The target is an IS110 family transposase from Alphaproteobacteria, possibly a single domain of it.

Target sequence: MGEHISFVGLDVHKATIAVCVAEAGRDGEVRFVGEIPNDPVALDRLAARLGRGGRALRFVYEAGPCGYGVYRHLRSRGHECVVVART

Starting minibinder: MKKLTKKDADYFIDVGMGGLVMGIVVQLRRELKEFRREIKKELGREATPEEEEEFWRKKSKKAKKELDKKEKEIEKEFGEMLAAQ

A model of the two together, with the target as the first chain:
Amino acid sequence: MGEHISFVGLDVHKATIAVCVAEAGRDGEVRFVGEIPNDPVALDRLAARLGRGGRALRFVYEAGPCGYGVYRHLRSRGHECVVVART
Amino acid sequence: MKKLTKKDADYFIDVGMGGLVMGIVVQLRRELKEFRREIKKELGREATPEEEEEFWRKKSKKAKKELDKKEKEIEKEFGEMLAAQ
């Protein structure tokens, strides 16, 4: 059925992750989901919530002091994830 | 060289969109923290969930407009890359 890609932006801090979801296109929206705990269970719950209805998720975050742990976890669950550099 | 594929186009857009979305979440988090601080300072209480939702809804609408503008710029840039092949 057409591509329904949700870009999931993660601002990863030591204790929490701020989450924003964006859908491209005229009818898409940007939604600040809020903050979740920085742990694998919270990430899995988030991904399940956002992926309902067969939506494809593209996670993105900037690597910082917390490193690549979020990336490795999301990839281990089969999610697409891009780690970006600061502009 | 052969023309870029649909998969190549999708990847280019994903990387560009990823950077934009990352910038948005960082900015919105900062602005929400500022909003919370101002409510606490001015009213002596925490912001209600309804107050935060309204603040965020307005900011999300502005962020969407900026995202759409940047997405068009990304699409134009990719179109120029295709024309050069």

Every structure and outcome here is a computed prediction, not a laboratory measurement.

## L28I and L32P

The binder's L28 and L32, on helix 1, both rest against target F32. What happens with L28I and L32P? The design underperforms badly in silico, with no reliable docking arrangement. Proline may disrupt the helix, though the swaps cannot be judged separately.

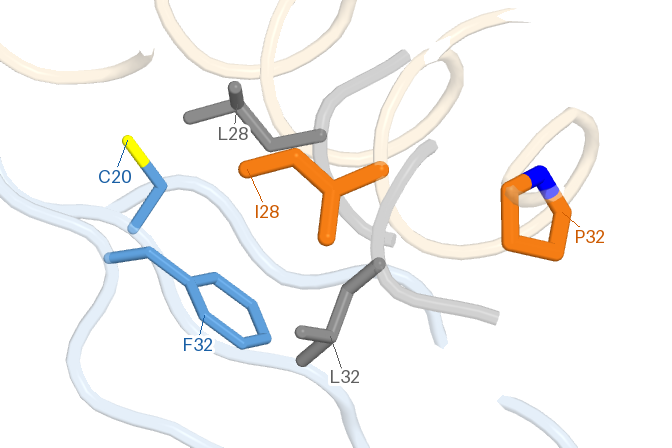
L28I and L32P near target C20 and F32, with old side chains gray, new ones orange and target residues blue. Each close-up shows one of several predicted models, with close polar atoms joined by dashes; the text goes by what most predictions agree on, which may be fewer bonds.

## R29Q and L32I

Binder R29 forms salt bridges with target D11 and E35, while L32 touches target F32. How do R29Q and L32I fare together? Computed binding falls sharply, and the binder's placement becomes uncertain. Losing the positive charge is a plausible cause.

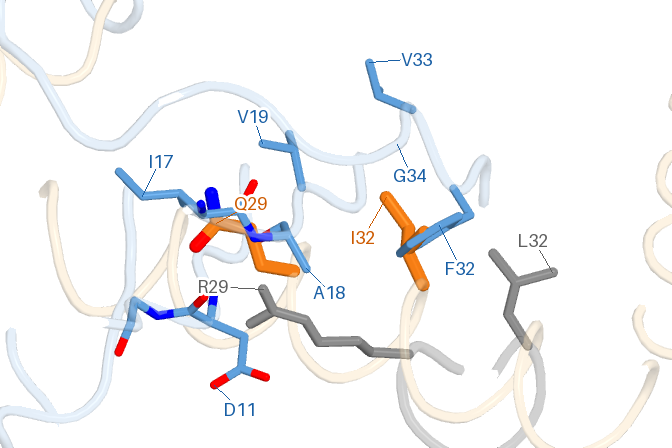
R29Q and L32I, overlaid on the earlier pose, near target D11, A18 and F32.

## G18A and L67F

Binder G18 grazes target F7, V60 and V84, and L67, on helix 2, grazes A22 and V30. What does enlarging both, with G18A and L67F, do? The predicted effect is positive, and this design becomes the baseline. The alanine meets target V60 and V82, and the phenylalanine covers A22, E23, A24 and V30. Both probably fill loosely packed space.

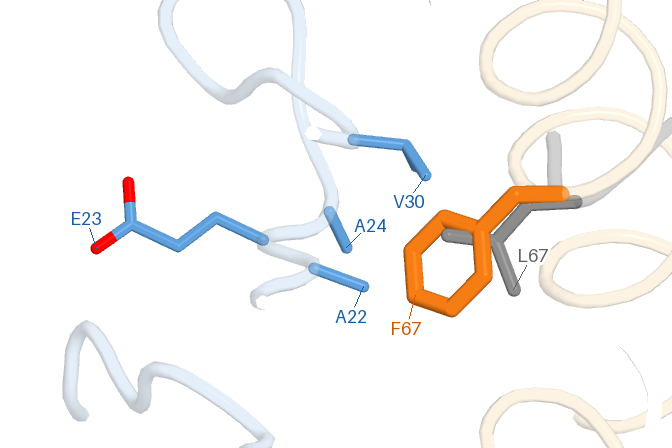
L67F beside target A22, E23, A24 and V30.

## V26I and F67I

Binder V26 touches target D11, and F67 covers the A22 patch. What follows from V26I and F67I? Computed binding goes down. I26 still touches D11, but I67 keeps only V30, suggesting that isoleucine lacks the ring's reach.

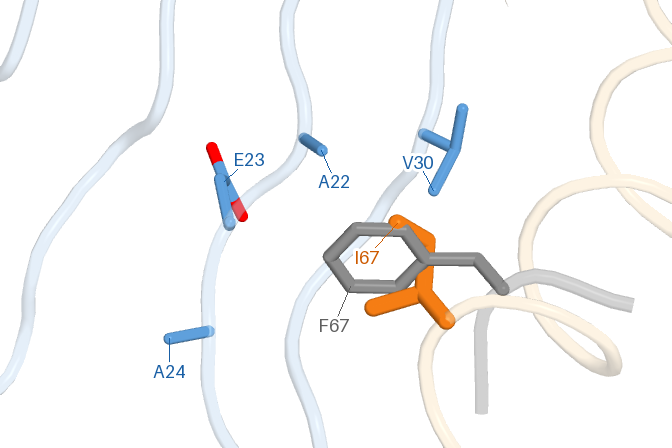
F67I beside target A22, E23, A24 and V30.

## D14E and G19E

On helix 1, D14 touches target F7 and pairs with R58, while G19 hardly reaches V84. How do D14E and G19E compare? The design is predicted to bind better, and both swaps are kept. E14 retains the salt bridge, and E19 lies against target V84. That contact may help, as may replacing a flexible glycine within a helix.

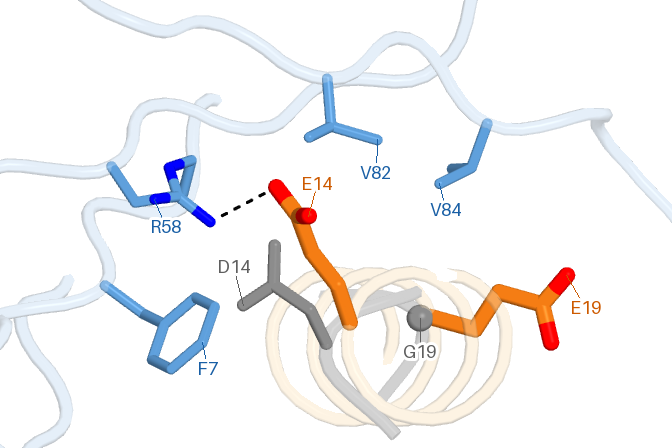
D14E and G19E near target F7, R58, V82 and V84.

## F67H

Binder F67 spans target A22 to A24 and V30. What does a different ring, F67H, do? It underperforms in silico. Histidine holds A22 and V30 but loses E23 and A24, so this largely nonpolar patch seems to prefer the larger, more hydrophobic ring.

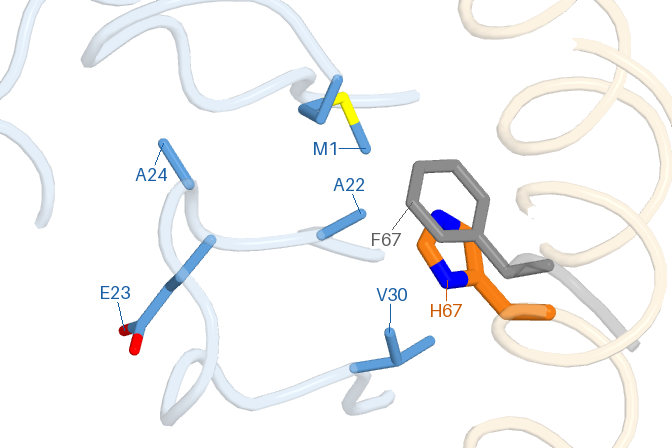
F67H beside target A22, E23, A24 and V30.

## R29K

Binder R29 bridges target D11 and E35 and hydrogen-bonds to H13, T16 and the D11 backbone. What is the effect of R29K? Computed binding goes up, giving a new baseline. Lysine keeps both salt bridges and the H13 bond, and now touches target F32. With other hydrogen bonds lost, the contacts do not clearly explain the gain.

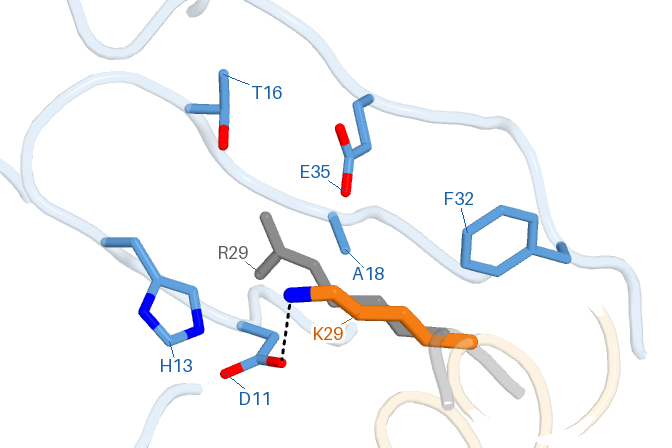
R29K among target D11, H13, T16, F32 and E35.

## V26Y and K29T

Binder V26 now only brushes target D11, while K29 pairs with D11 and E35. Where do V26Y and K29T lead? The pair is expected to reduce affinity. Tyrosine gains a hydrogen bond to target E62, but threonine loses both salt bridges, probably the greater cost.

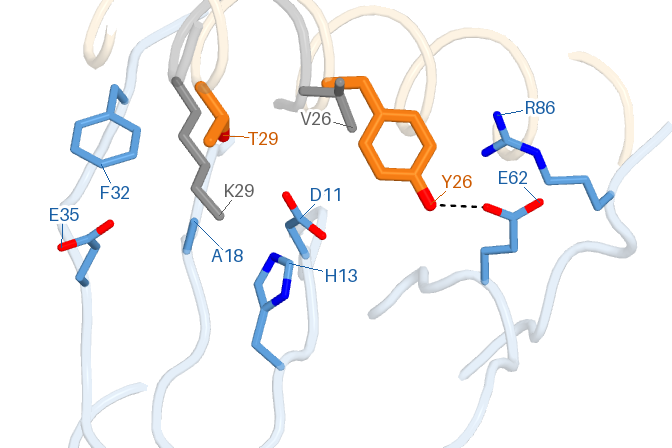
V26Y and K29T near target D11, E35 and E62.

## I13Y and V21Y

Binder I13 has no consistent partner, and V21 sits against target F7. What comes of I13Y and V21Y? The predicted effect is strongly negative, with no dependable binding geometry. Tyrosine may be too bulky for the interface at position 21, although that swap is not tested alone.

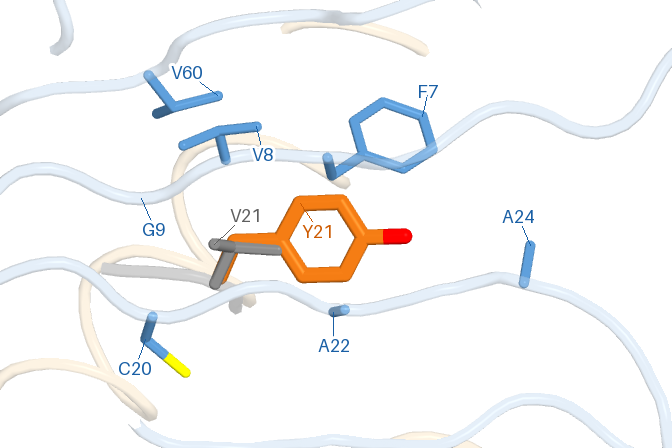
V21Y near target F7, C20, A22 and V60.

## K29S and K64R

Binder K29 holds its salt bridges, and K64, on helix 2, hydrogen-bonds to the backbone of target E23, G25 and G28. How does the binder respond to K29S and K64R? It is predicted to bind far worse. Arginine reproduces K64's contacts, whereas serine hardly reaches the target, which again points to the missing charge at 29.

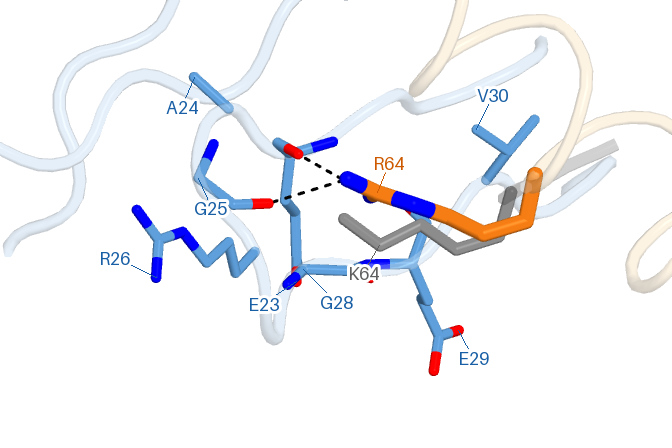
K64R beside target E23, G25, G28 and V30.

## A18D and V25M

The binder's A18 touches target V60 and V82, and its V25 nestles against target G9, D11 and A18 to C20. What do A18D and V25M bring? Computed binding drops steeply, and no trustworthy complex emerges. A charge against valines and a longer chain in a tight spot could each be responsible.

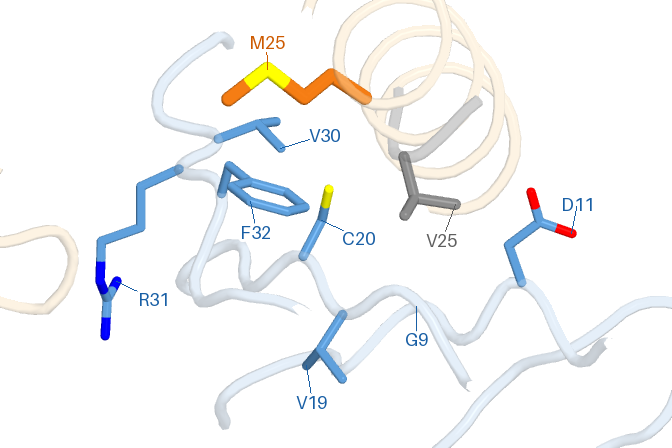
V25M near target G9, D11, V19, C20 and F32.

## I24K

Binder I24, on helix 1, makes only glancing contact with target C20 and V30. How much does I24K matter? It underperforms by a wide margin in silico. Lysine just brushes C20, and binder L28 loses target F32. A charge beside this nonpolar surface may be costly, or isoleucine may support the binder's own fold.

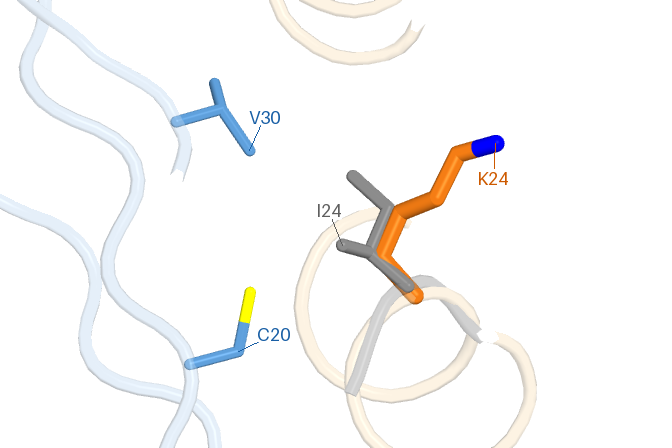
I24K near target C20 and V30.

## E14D and L32T

Binder E14 pairs with target R58 and touches V82, while L32 meets target F32. What results from E14D and L32T? The predicted effect is negative. The R58 bridge and F32 contact survive, but V82 is lost, as is binder K29's bridge to E35. The shorter side chains may seat the helix less well.

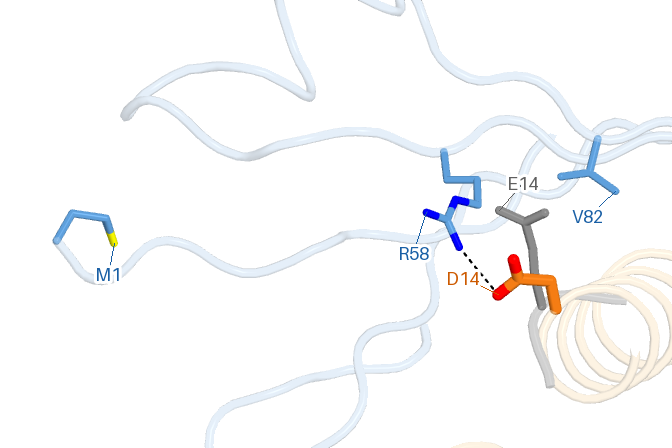
E14D near target M1, R58 and V82.

## A18M and V26I

Binder A18 lies against target V60 and V82, and V26 skims D11. Which way do A18M and V26I move the prediction? Computed binding goes down. Methionine additionally reaches target F7 and R58, but binder V25 loses target A18 and V19. Extra bulk may lift the helix off the strands.

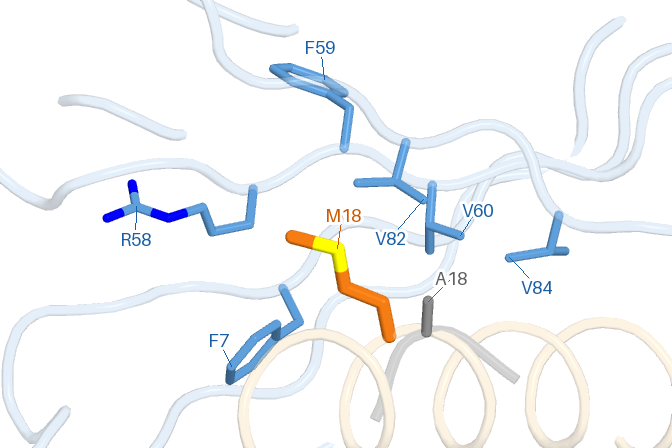
A18M among target F7, R58, V60 and V82.

## M22H and F67L

Binder M22 contacts target L10, V60 and Y61, and F67 covers the A22 patch. What about M22H with F67L? These swaps are expected to reduce affinity. Histidine gains a hydrogen bond to target E62's backbone but leaves L10, and leucine keeps only A24 and V30. Reduced nonpolar packing at either site may be the reason.

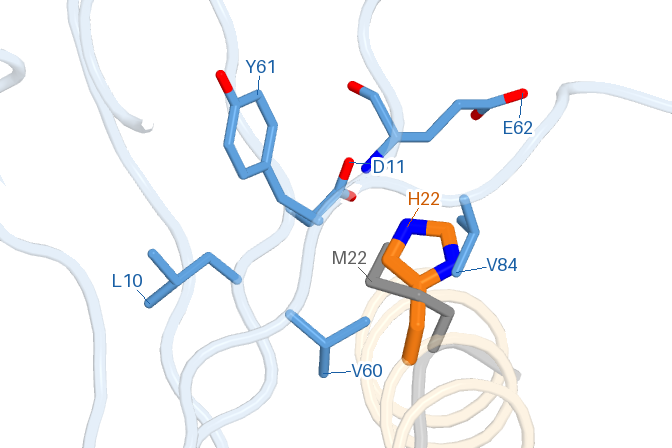
M22H near target L10, V60, Y61 and E62.

## K29R and W56K

Binder K29 bridges target D11 and E35, and W56, on helix 2, leans on target F32. What happens with K29R and W56K? The design outperforms the baseline in silico and replaces it. Arginine regains hydrogen bonds to target D11 and T16, while K56 runs along F32, V33 and G34 and bonds to V33's backbone. Only W56K separates this design from the lower-ranked baseline that preceded R29K, so that swap earns the credit, probably by engaging the strand's edge.

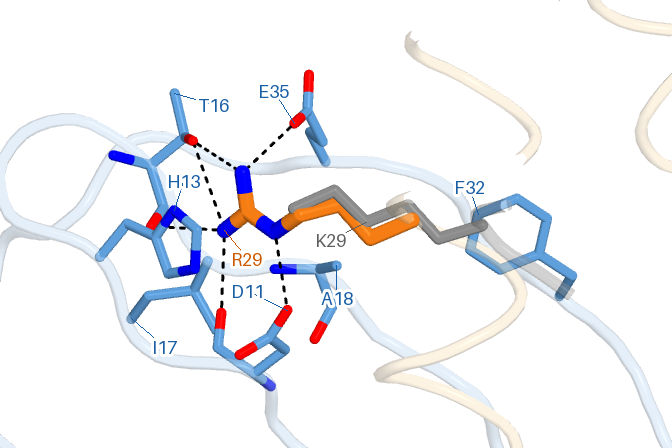
K29R among target D11, H13, T16 and E35.

## L28K and L32Y

Binder L28 and L32 flank target F32, with L32 also touching E35. How do L28K and L32Y perform? The design is predicted to bind much worse. Both new residues keep those contacts, and K28 adds target C20, but binder F55 loses F32. Burying lysine's charge may be the problem.

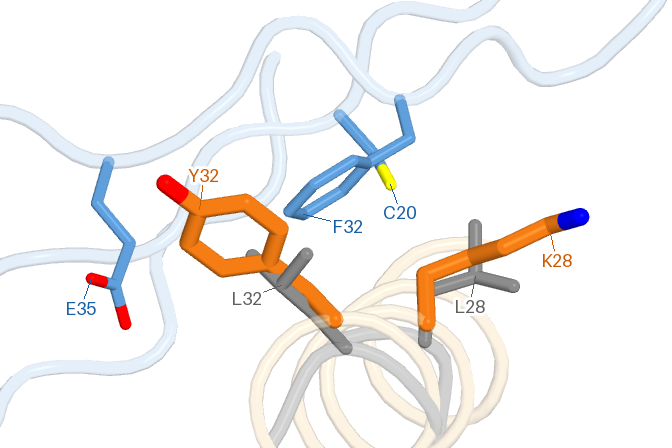
L28K and L32Y near target C20, F32 and E35.

## V25L and K64R

Binder V25 fits against target G9, L10 and A18 to C20, while K64 bonds to the backbone of G25, R26 and G28. What do V25L and K64R change? Computed binding goes down markedly. Leucine touches more of the target, including D11 and F32, but binder R29 loses its backbone hydrogen bonds, and R64 lacks those of K64. Crowding at 25, a poorer fit at 64, or both may be to blame.

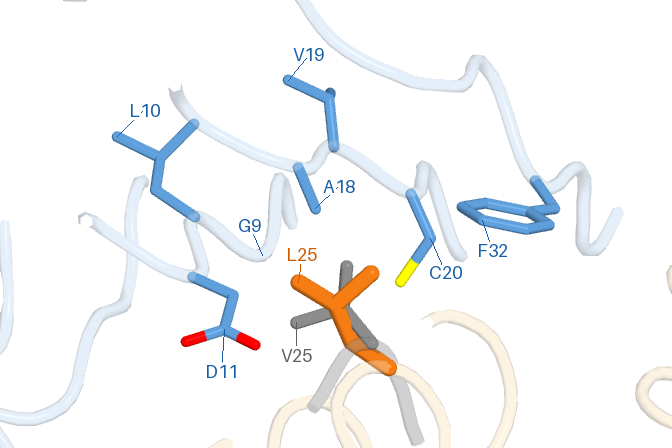
V25L among target G9, L10, D11, A18, C20 and F32.

## What the predictions favor

The best design carries D14E, G18A, G19E, W56K and L67F. It has a confidently modelled interface and is predicted to bind far better than the starting sequence.

Final sequence: MKKLTKKDADYFIEVGMAELVMGIVVQLRRELKEFRREIKKELGREATPEEEEEFKRKKSKKAKKEFDKKEKEIEKEFGEMLAAQ

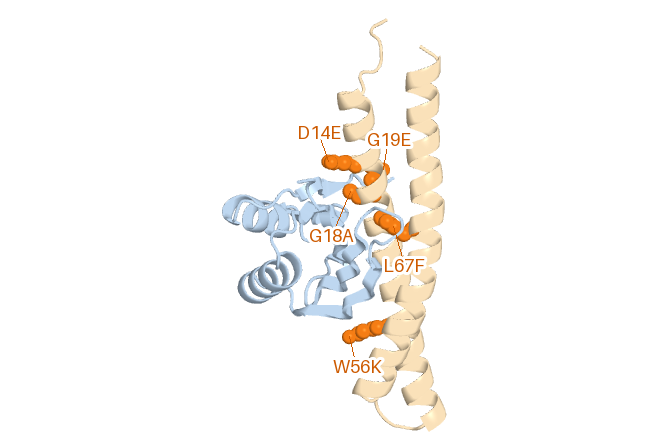
The final complex, with the target pale blue, the binder pale orange and side chains that differ from the start as orange spheres.

The predictions favor a nonpolar face on binder helix 1, laid across the target's strands: compact A18, V21 and V25, M22 against target V60 and Y61, I24 near C20, and leucines at 28 and 32 around target F32. Charge belongs at the edges, with arginine or lysine at 29 facing target D11 and E35, and glutamate at 14 facing R58 and at 19 beside V84. On helix 2, they favor lysines at 56 and 64 for bonding to target backbone, and phenylalanine at 67 over target A22, A24 and V30.

They disfavor charge within the nonpolar face, extra bulk at 18, 21 or 25, proline in helix 1, a neutral residue at 29 and smaller side chains at 67. Most of these lessons come from paired swaps and remain tentative, while those from I24K, F67H and W56K rest on direct comparisons.